# Side-chain changes in a nanobody directed at a DUF2171 protein

The nanobody covered a surface of short helix, strand and loop on a DUF2171 domain-containing protein from a Chloroflexota bacterium. Small residues such as alanine, glycine and valine lay there among several acidic side chains. All structures and binding effects described here were computed, not measured.

Target sequence: MTDAPNEHAPEARADGSPRVGATLAGAGGRRIGRVDAVFADYLLVRTAGLLPVDLYVPRVEVAGEGDRLAVEIGPDEAYARWHRPLKRAPHD

Starting nanobody: QVQLVESGGGLVQPGRSLRLSCAASGYIFNINSRAWYRQAPGKQRELVASIWPLGTINYADSVKGRFTISRDNGKNTVYLQMNSLKPEDTAVYYCNVPLTSYWGQGTQVTVSS

Backbone model:
Amino acid sequence: MTDAPNEHAPEARADGSPRVGATLAGAGGRRIGRVDAVFADYLLVRTAGLLPVDLYVPRVEVAGEGDRLAVEIGPDEAYARWHRPLKRAPHD
Amino acid sequence: QVQLVESGGGLVQPGRSLRLSCAASGYIFNINSRAWYRQAPGKQRELVASIWPLGTINYADSVKGRFTISRDNGKNTVYLQMNSLKPEDTAVYYCNVPLTSYWGQGTQVTVSS
Repeated sequence: MTDAPNEHAPEARADGSPRVGATLAGAGGRRIGRVDAVFADYLLVRTAGLLPVDLYVPRVEVAGEGDRLAVEIGPDEAYARWHRPLKRAPHD
Repeated sequence: QVQLVESGGGLVQPGRSLRLSCAASGYIFNINSRAWYRQAPGKQRELVASIWPLGTINYADSVKGRFTISRDNGKNTVYLQMNSLKPEDTAVYYCNVPLTSYWGQGTQVTVSS
């Protein structure tokens, strides 16, 4: 017994949730950072480089799925918009 | 699971207008990006227009100034307004969520006398 299939492809095997460890790309394909955690309303993204910072990236601004994630702004603008001056406590 | 349904295609004379709709139902992580592609017989599928969550919009050079992509807040629906249609615009138009495998089934647009 088969349920009536969805007439329109494609069918996704998952809801497309971002994965921890995924690279977040920005404008021009420039790397912004890597996903450290996925929360209900935002991604916690750690930037690369000598002085890594945490960015709080709103989930609604992220395109893509799984390991292929992008936002439409570049790294400097991402820092300006999504860097918070205070970090959470490690045991939060 | 996401379904994308295109509508609004048809047969029109050159110089006329059509408005395509792409309604999304179901859930994916972020459905605020949408793109229109088209494919004419014997040709490769090409990007026509895309709209991104912060409002960035891209157009193919061949449609700039004639086509407008827009989004309706709260309806998960993206539109493509196609003005000054030419026979070269004849194609099946597909809706897509960028960077994903989610595609609609397509709607035919035919521009002919």

At the start, the binder's CDR1 loop met target D15, P18, R59, V60 and V62. CDR2 lay against target E61, A63 and E72, and CDR3 ran along target A63 to E65. Each round altered the baseline, meaning the best design up to that point, and every change was to a binder residue.

## Round 1: L99->R + S101->T + Y102->L

Three CDR3 residues changed together. L99 had rested on target A63 and G64, S101 had grazed E65, and Y102 had hydrogen-bonded to the backbone of A14. If these changes were made, binding would probably be compromised, so the baseline stayed. The variant could not be placed reliably on the target, and no single change could be blamed.

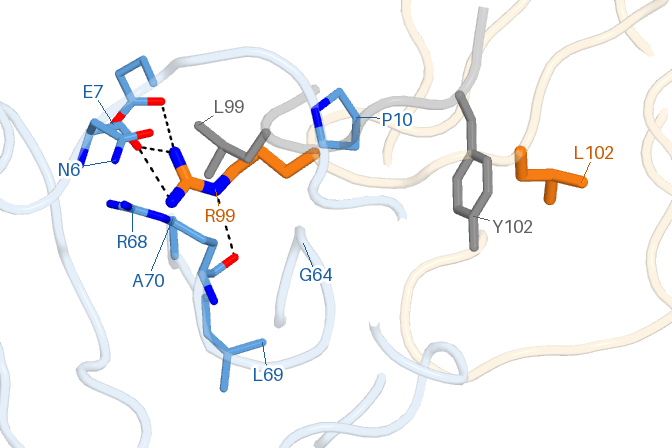
L99->R and Y102->L, with old side chains in gray, new ones in orange and target residues, including G64, R68 and A70, in blue. Here and below, any dashes link polar atoms that lie close in one sampled model; the discussion ignores those that don't recur across predictions.

## Round 2: F29->K + S33->N + P98->L

In CDR1, F29 had shared a backbone hydrogen bond with target D15 and lain against P18, R59 and V62. Binder S33 and P98 had only brushed target A63 and G64, respectively. On this prediction, the three changes would make binding stronger, and they entered the baseline.

K29 hydrogen-bonded to the backbone of target A40 and still touched R59, while N33 made only light contacts. L98, in CDR3, settled on target A63 and formed a backbone-to-backbone hydrogen bond with G64. Binder W52 gained contact with target V71, although N30 lost its packing on V62 and N32 its bond to V60. A closer CDR3 fit may have helped, but the changes were not tested separately.

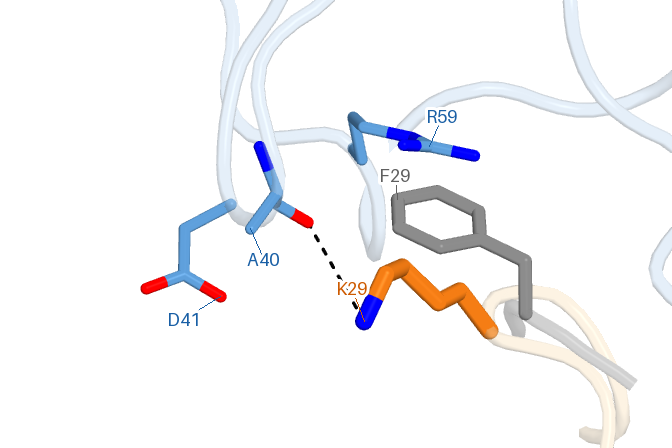
F29->K near target A40, D41 and R59, with the old binder overlaid on the new pose.

## Round 3: K29->P

Proline replaced the lysine that had reached target A40 and R59. With K29->P in the sequence, predicted affinity was higher, and the change was kept. P29 retained the R59 contact without the A40 bond, the binder shifted, and its N33 came to rest on target A63. Proline may have helped by stiffening CDR1 and removing a positive charge beside an arginine.

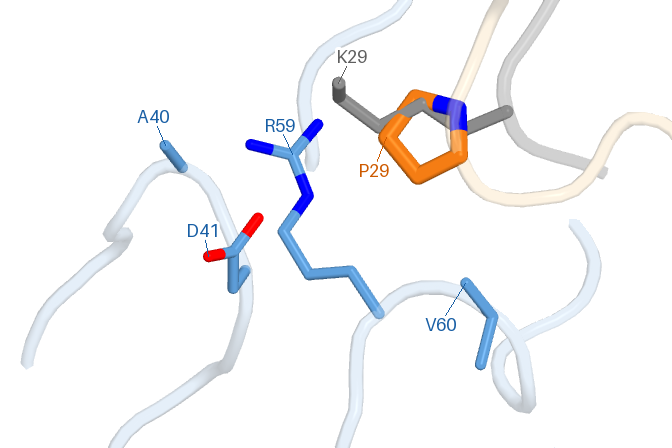
K29->P with target A40, D41, R59 and V60.

## Round 4: P53->A

P53, in CDR2, had leaned on target E61. Alanine in its place would probably improve binding, and it joined the baseline. A53 kept that contact and hydrogen-bonded through its backbone to target E72, while binder N33 gained a bond to the backbone of target V60. Proline lacks an amide hydrogen, so alanine likely supplied a donor that the glutamate could use.

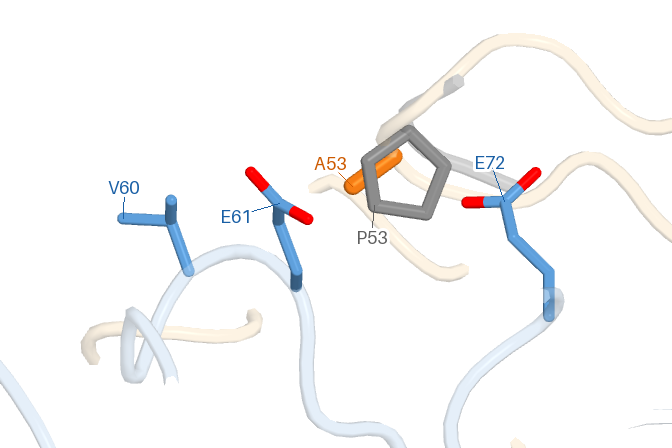
P53->A with target V60, E61 and E72.

## Round 5: L98->K

L98 had covered target A63 and paired its backbone with that of G64. On this prediction, lysine would make binding much weaker, and leucine stayed. K98 held the G64 bond but lost the A63 contact, and binder A53, L54 and T56 all lost their backbone bonds to target E72. A charged side chain probably suited the nonpolar patch poorly and disturbed the seating of CDR2.

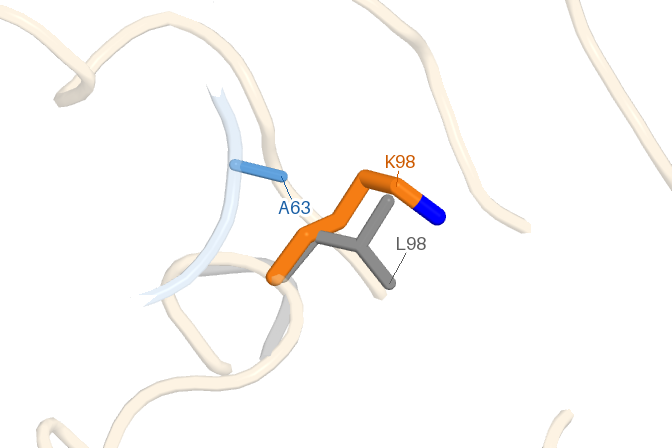
L98->K beside target A63.

## Round 6: N33->A

N33, in CDR1, had bonded to the backbone of target V60 and rested on A63. With alanine there, computed affinity was about the same, and the baseline kept asparagine. A33 made no lasting contact with the target, which suggested that the asparagine's interactions brought little net benefit.

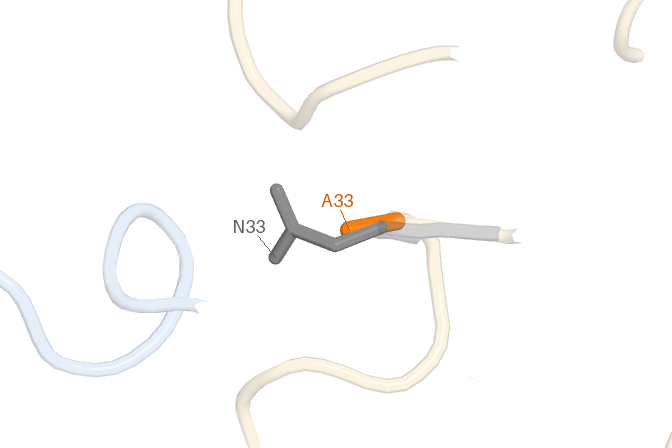
N33->A, with the old binder overlaid on the new pose and no target residue near enough to draw.

## Round 7: W52->I

W52, in CDR2, had spanned target A63, A70, V71 and E72. If it became isoleucine, binding would probably be severely compromised, so the change was dropped. No dependable binding arrangement emerged. The smaller, branched side chain presumably could not cover the surface that the flat indole ring had occupied.

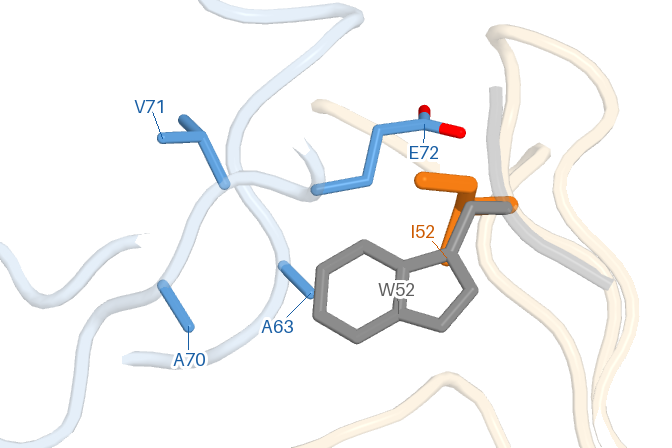
W52->I overlaid on the earlier pose, with target A63, A70, V71 and E72.

## Round 8: N33->Y

Tyrosine replaced the asparagine lying against target V60 and A63. The prediction was for much weaker binding, and N33 remained. The variant's position on the target was uncertain. Since alanine had been tolerated, crowding by the large ring was a likelier cause than the loss of asparagine's hydrogen bond.

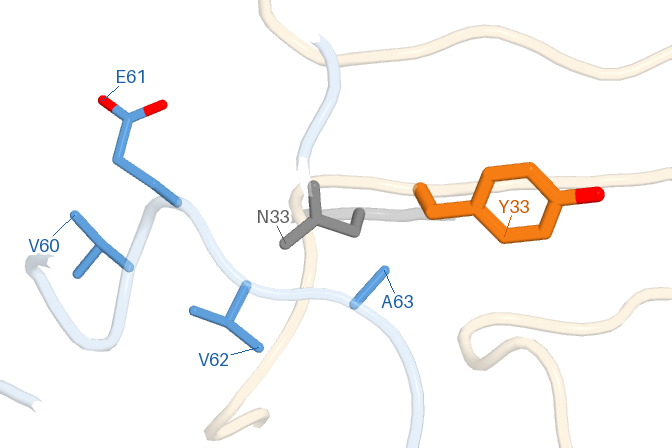
N33->Y with target V60, E61, V62 and A63.

## Round 9: Y27->F

In the baseline, Y27 of CDR1 only skimmed target V60. Once phenylalanine was in the sequence, modelled affinity was essentially unchanged, and tyrosine was retained. F27 had no persistent partner on the target, consistent with a peripheral position where the hydroxyl mattered little.

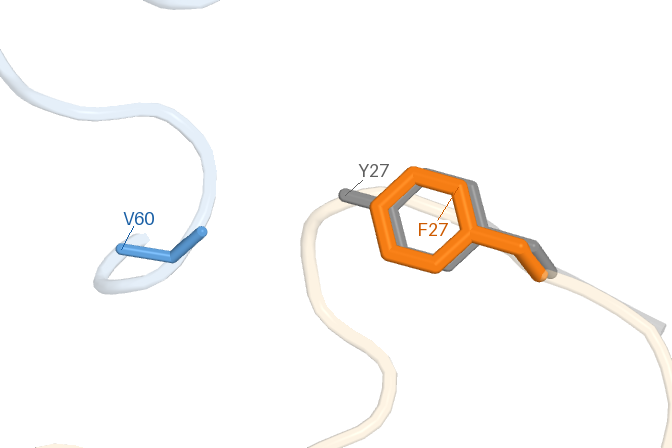
Y27->F near target V60.

## Round 10: W52->G

Glycine removed the side chain that had lain across target A63 and A70 to E72. This change would probably compromise binding greatly, and it was rejected. G52 made only a glancing contact with target E72. The lost packing was the likely cause, perhaps compounded by a more flexible CDR2.

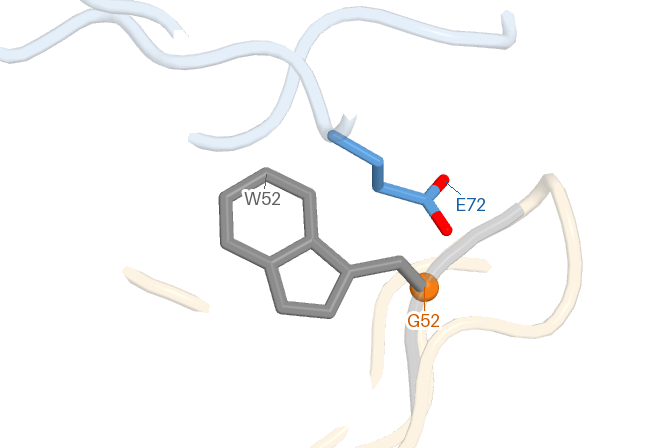
W52->G near target E72, with the old binder overlaid on the new pose.

## Round 11: Y102->N

Y102, in CDR3, had by now been hydrogen-bonding to the backbone of target D15. On this prediction, asparagine would make binding little different, and the baseline stood. N102 just reached target E65, and binder N30 lost its bond to the backbone of target V62. Neither lost bond appeared essential.

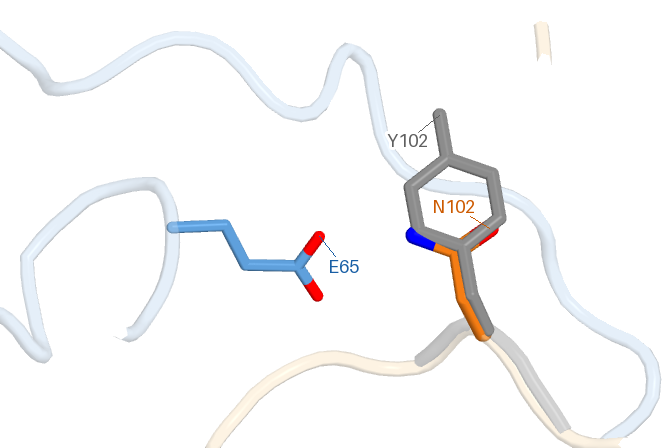
Y102->N near target E65, with the old binder overlaid on the new pose.

## Round 12: Y27->M + N33->L + W52->R

Y27 had grazed target V60, N33 had engaged V60 and A63, and W52 had covered A63 and A70 to E72. With all three replaced, expected affinity was far lower, and none of the changes was kept. No reliable pose was found. Losing tryptophan was a plausible cause given the earlier rounds, but this variant did not isolate it.

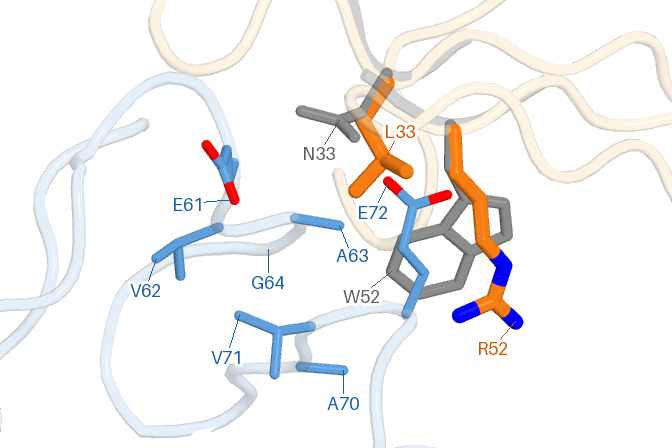
W52->R and N33->L overlaid on the earlier pose, with target E61 to G64 and A70 to E72.

## Round 13: L99->M

L99, in CDR3, had touched target A63. If it became methionine, binding would probably be largely untouched, so leucine stayed. M99 kept that contact and extended to target R68 and A70. The wider reach brought no evident gain, possibly because ordering a flexible side chain carries its own cost.

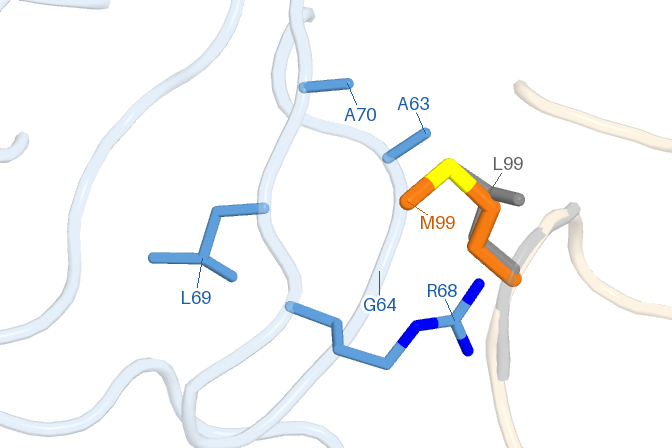
L99->M with target A63, G64, R68, L69 and A70.

## Round 14: T56->R + T100->K + S101->Y

T56, in CDR2, had lain against target E72 and bonded to it through both backbone and side chain. In CDR3, T100 had contacted target G64 and E65, and S101 had hydrogen-bonded to E65. On this prediction, the changes would make binding much weaker, and they were discarded.

The variant had no well-defined placement. Adding positive charge near glutamates was not enough in this combination, perhaps because small hydroxyl residues fitted where larger ones could not. The share of each change remained unknown.

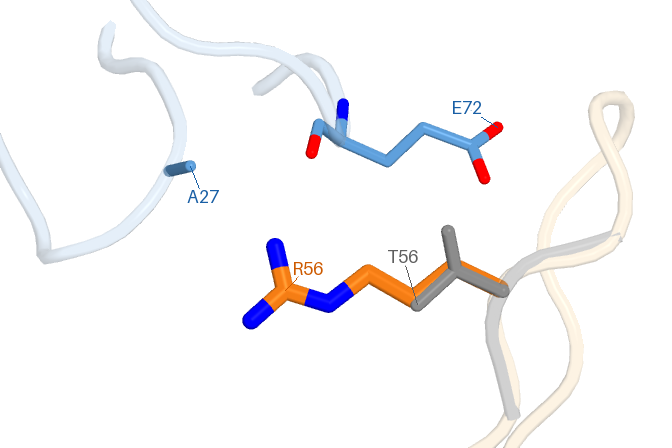
T56->R overlaid on the earlier pose, with target A27 and E72.

## Round 15: N30->W

N30, in CDR1, had hydrogen-bonded to the backbones of target V62 and G64. With tryptophan there, predicted affinity was far lower, and N30 was retained. W30 kept a bond to target G64 and spread over G16, S17, P18 and R59, while binder N33 picked up a bond to the V62 backbone. These contacts did not explain the decline.

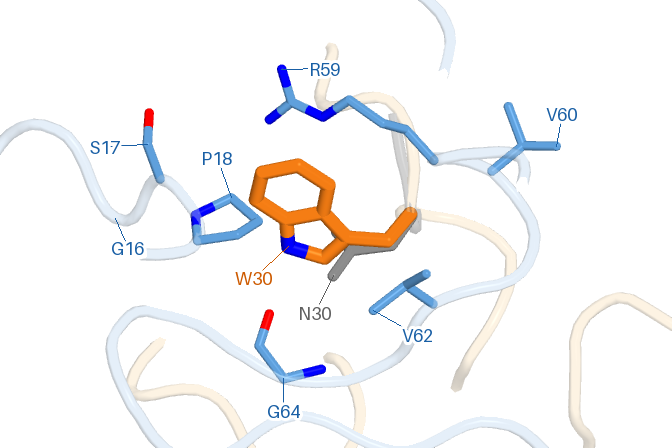
N30->W with target G16 to P18, R59, V62 and G64, the old binder overlaid on the new pose.

## Round 16: L54->V

L54, in CDR2, had rested on target E61 and E72 and bonded to E72 through its backbone. Valine would probably compromise binding, and it was not adopted. V54 touched only target E61, and the backbone bonds from binder positions 53, 54 and 56 to E72 disappeared. A shorter side chain branching near the backbone may have distorted the loop around the glutamate.

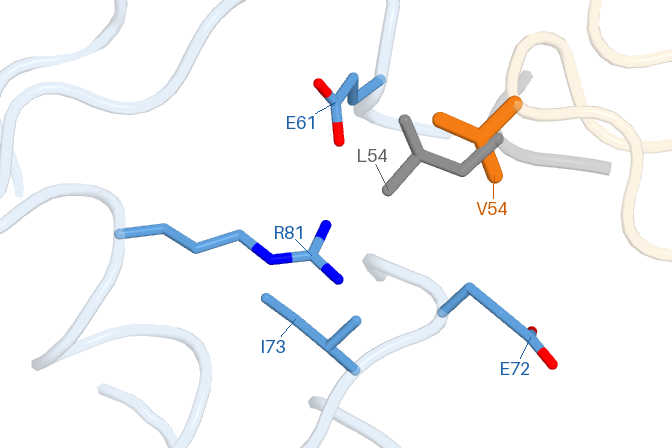
L54->V with target E61, E72, I73 and R81.

## Round 17: W52->L

Leucine replaced the tryptophan that had bridged target A63 and A70 to E72. On this prediction, it would make binding much weaker, and W52 stayed. L52 contacted only target E72. As with isoleucine, hydrophobicity alone seemed unable to substitute for the breadth of the ring.

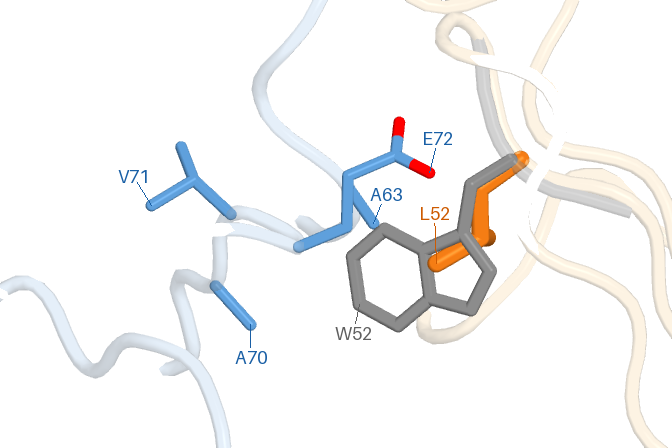
W52->L with target A63, A70, V71 and E72.

## F29->P + S33->N + P53->A + P98->L

The best design was the baseline established in round 4. It was predicted to bind far better than the starting nanobody, and its interface was modelled with confidence.

Final sequence: QVQLVESGGGLVQPGRSLRLSCAASGYIPNINNRAWYRQAPGKQRELVASIWALGTINYADSVKGRFTISRDNGKNTVYLQMNSLKPEDTAVYYCNVLLTSYWGQGTQVTVSS

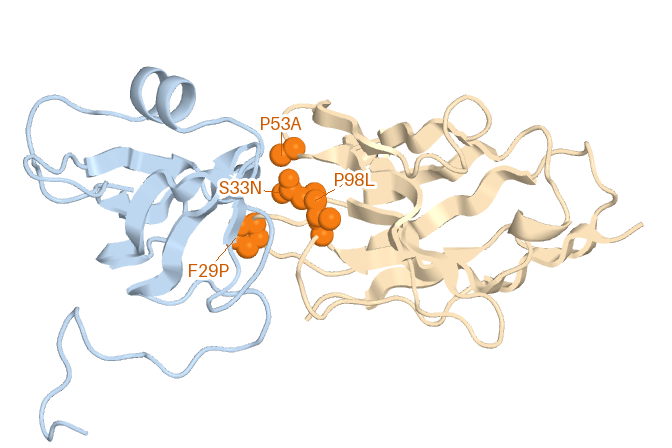
The whole final complex, with the target in pale blue, the binder in pale orange and side chains differing from the start as orange spheres.

The predictions favored a binder that covered the nonpolar patch around target A63 and offered hydrogen bonds to target E72. CDR2 did both. It needed the broad ring of W52, for which isoleucine, leucine and glycine were all poor substitutes. Alanine was preferred to proline at binder position 53 and leucine to valine at 54, apparently because they let the loop, together with T56, direct backbone donors at the glutamate.

Elsewhere on the binder, the predictions favored leucine over lysine at 98, proline over lysine at 29, asparagine over tryptophan at 30, and a compact residue such as asparagine or alanine at 33. Small hydroxyl residues at 56, 100 and 101 seemed worth keeping, although they were changed only in combinations. Positions 27, 99 and 102 tolerated the single changes tried. The main things to avoid were large rings at 30 or 33, positive charge at 98, loss of the tryptophan at 52, and changes that loosened CDR2 from target E72.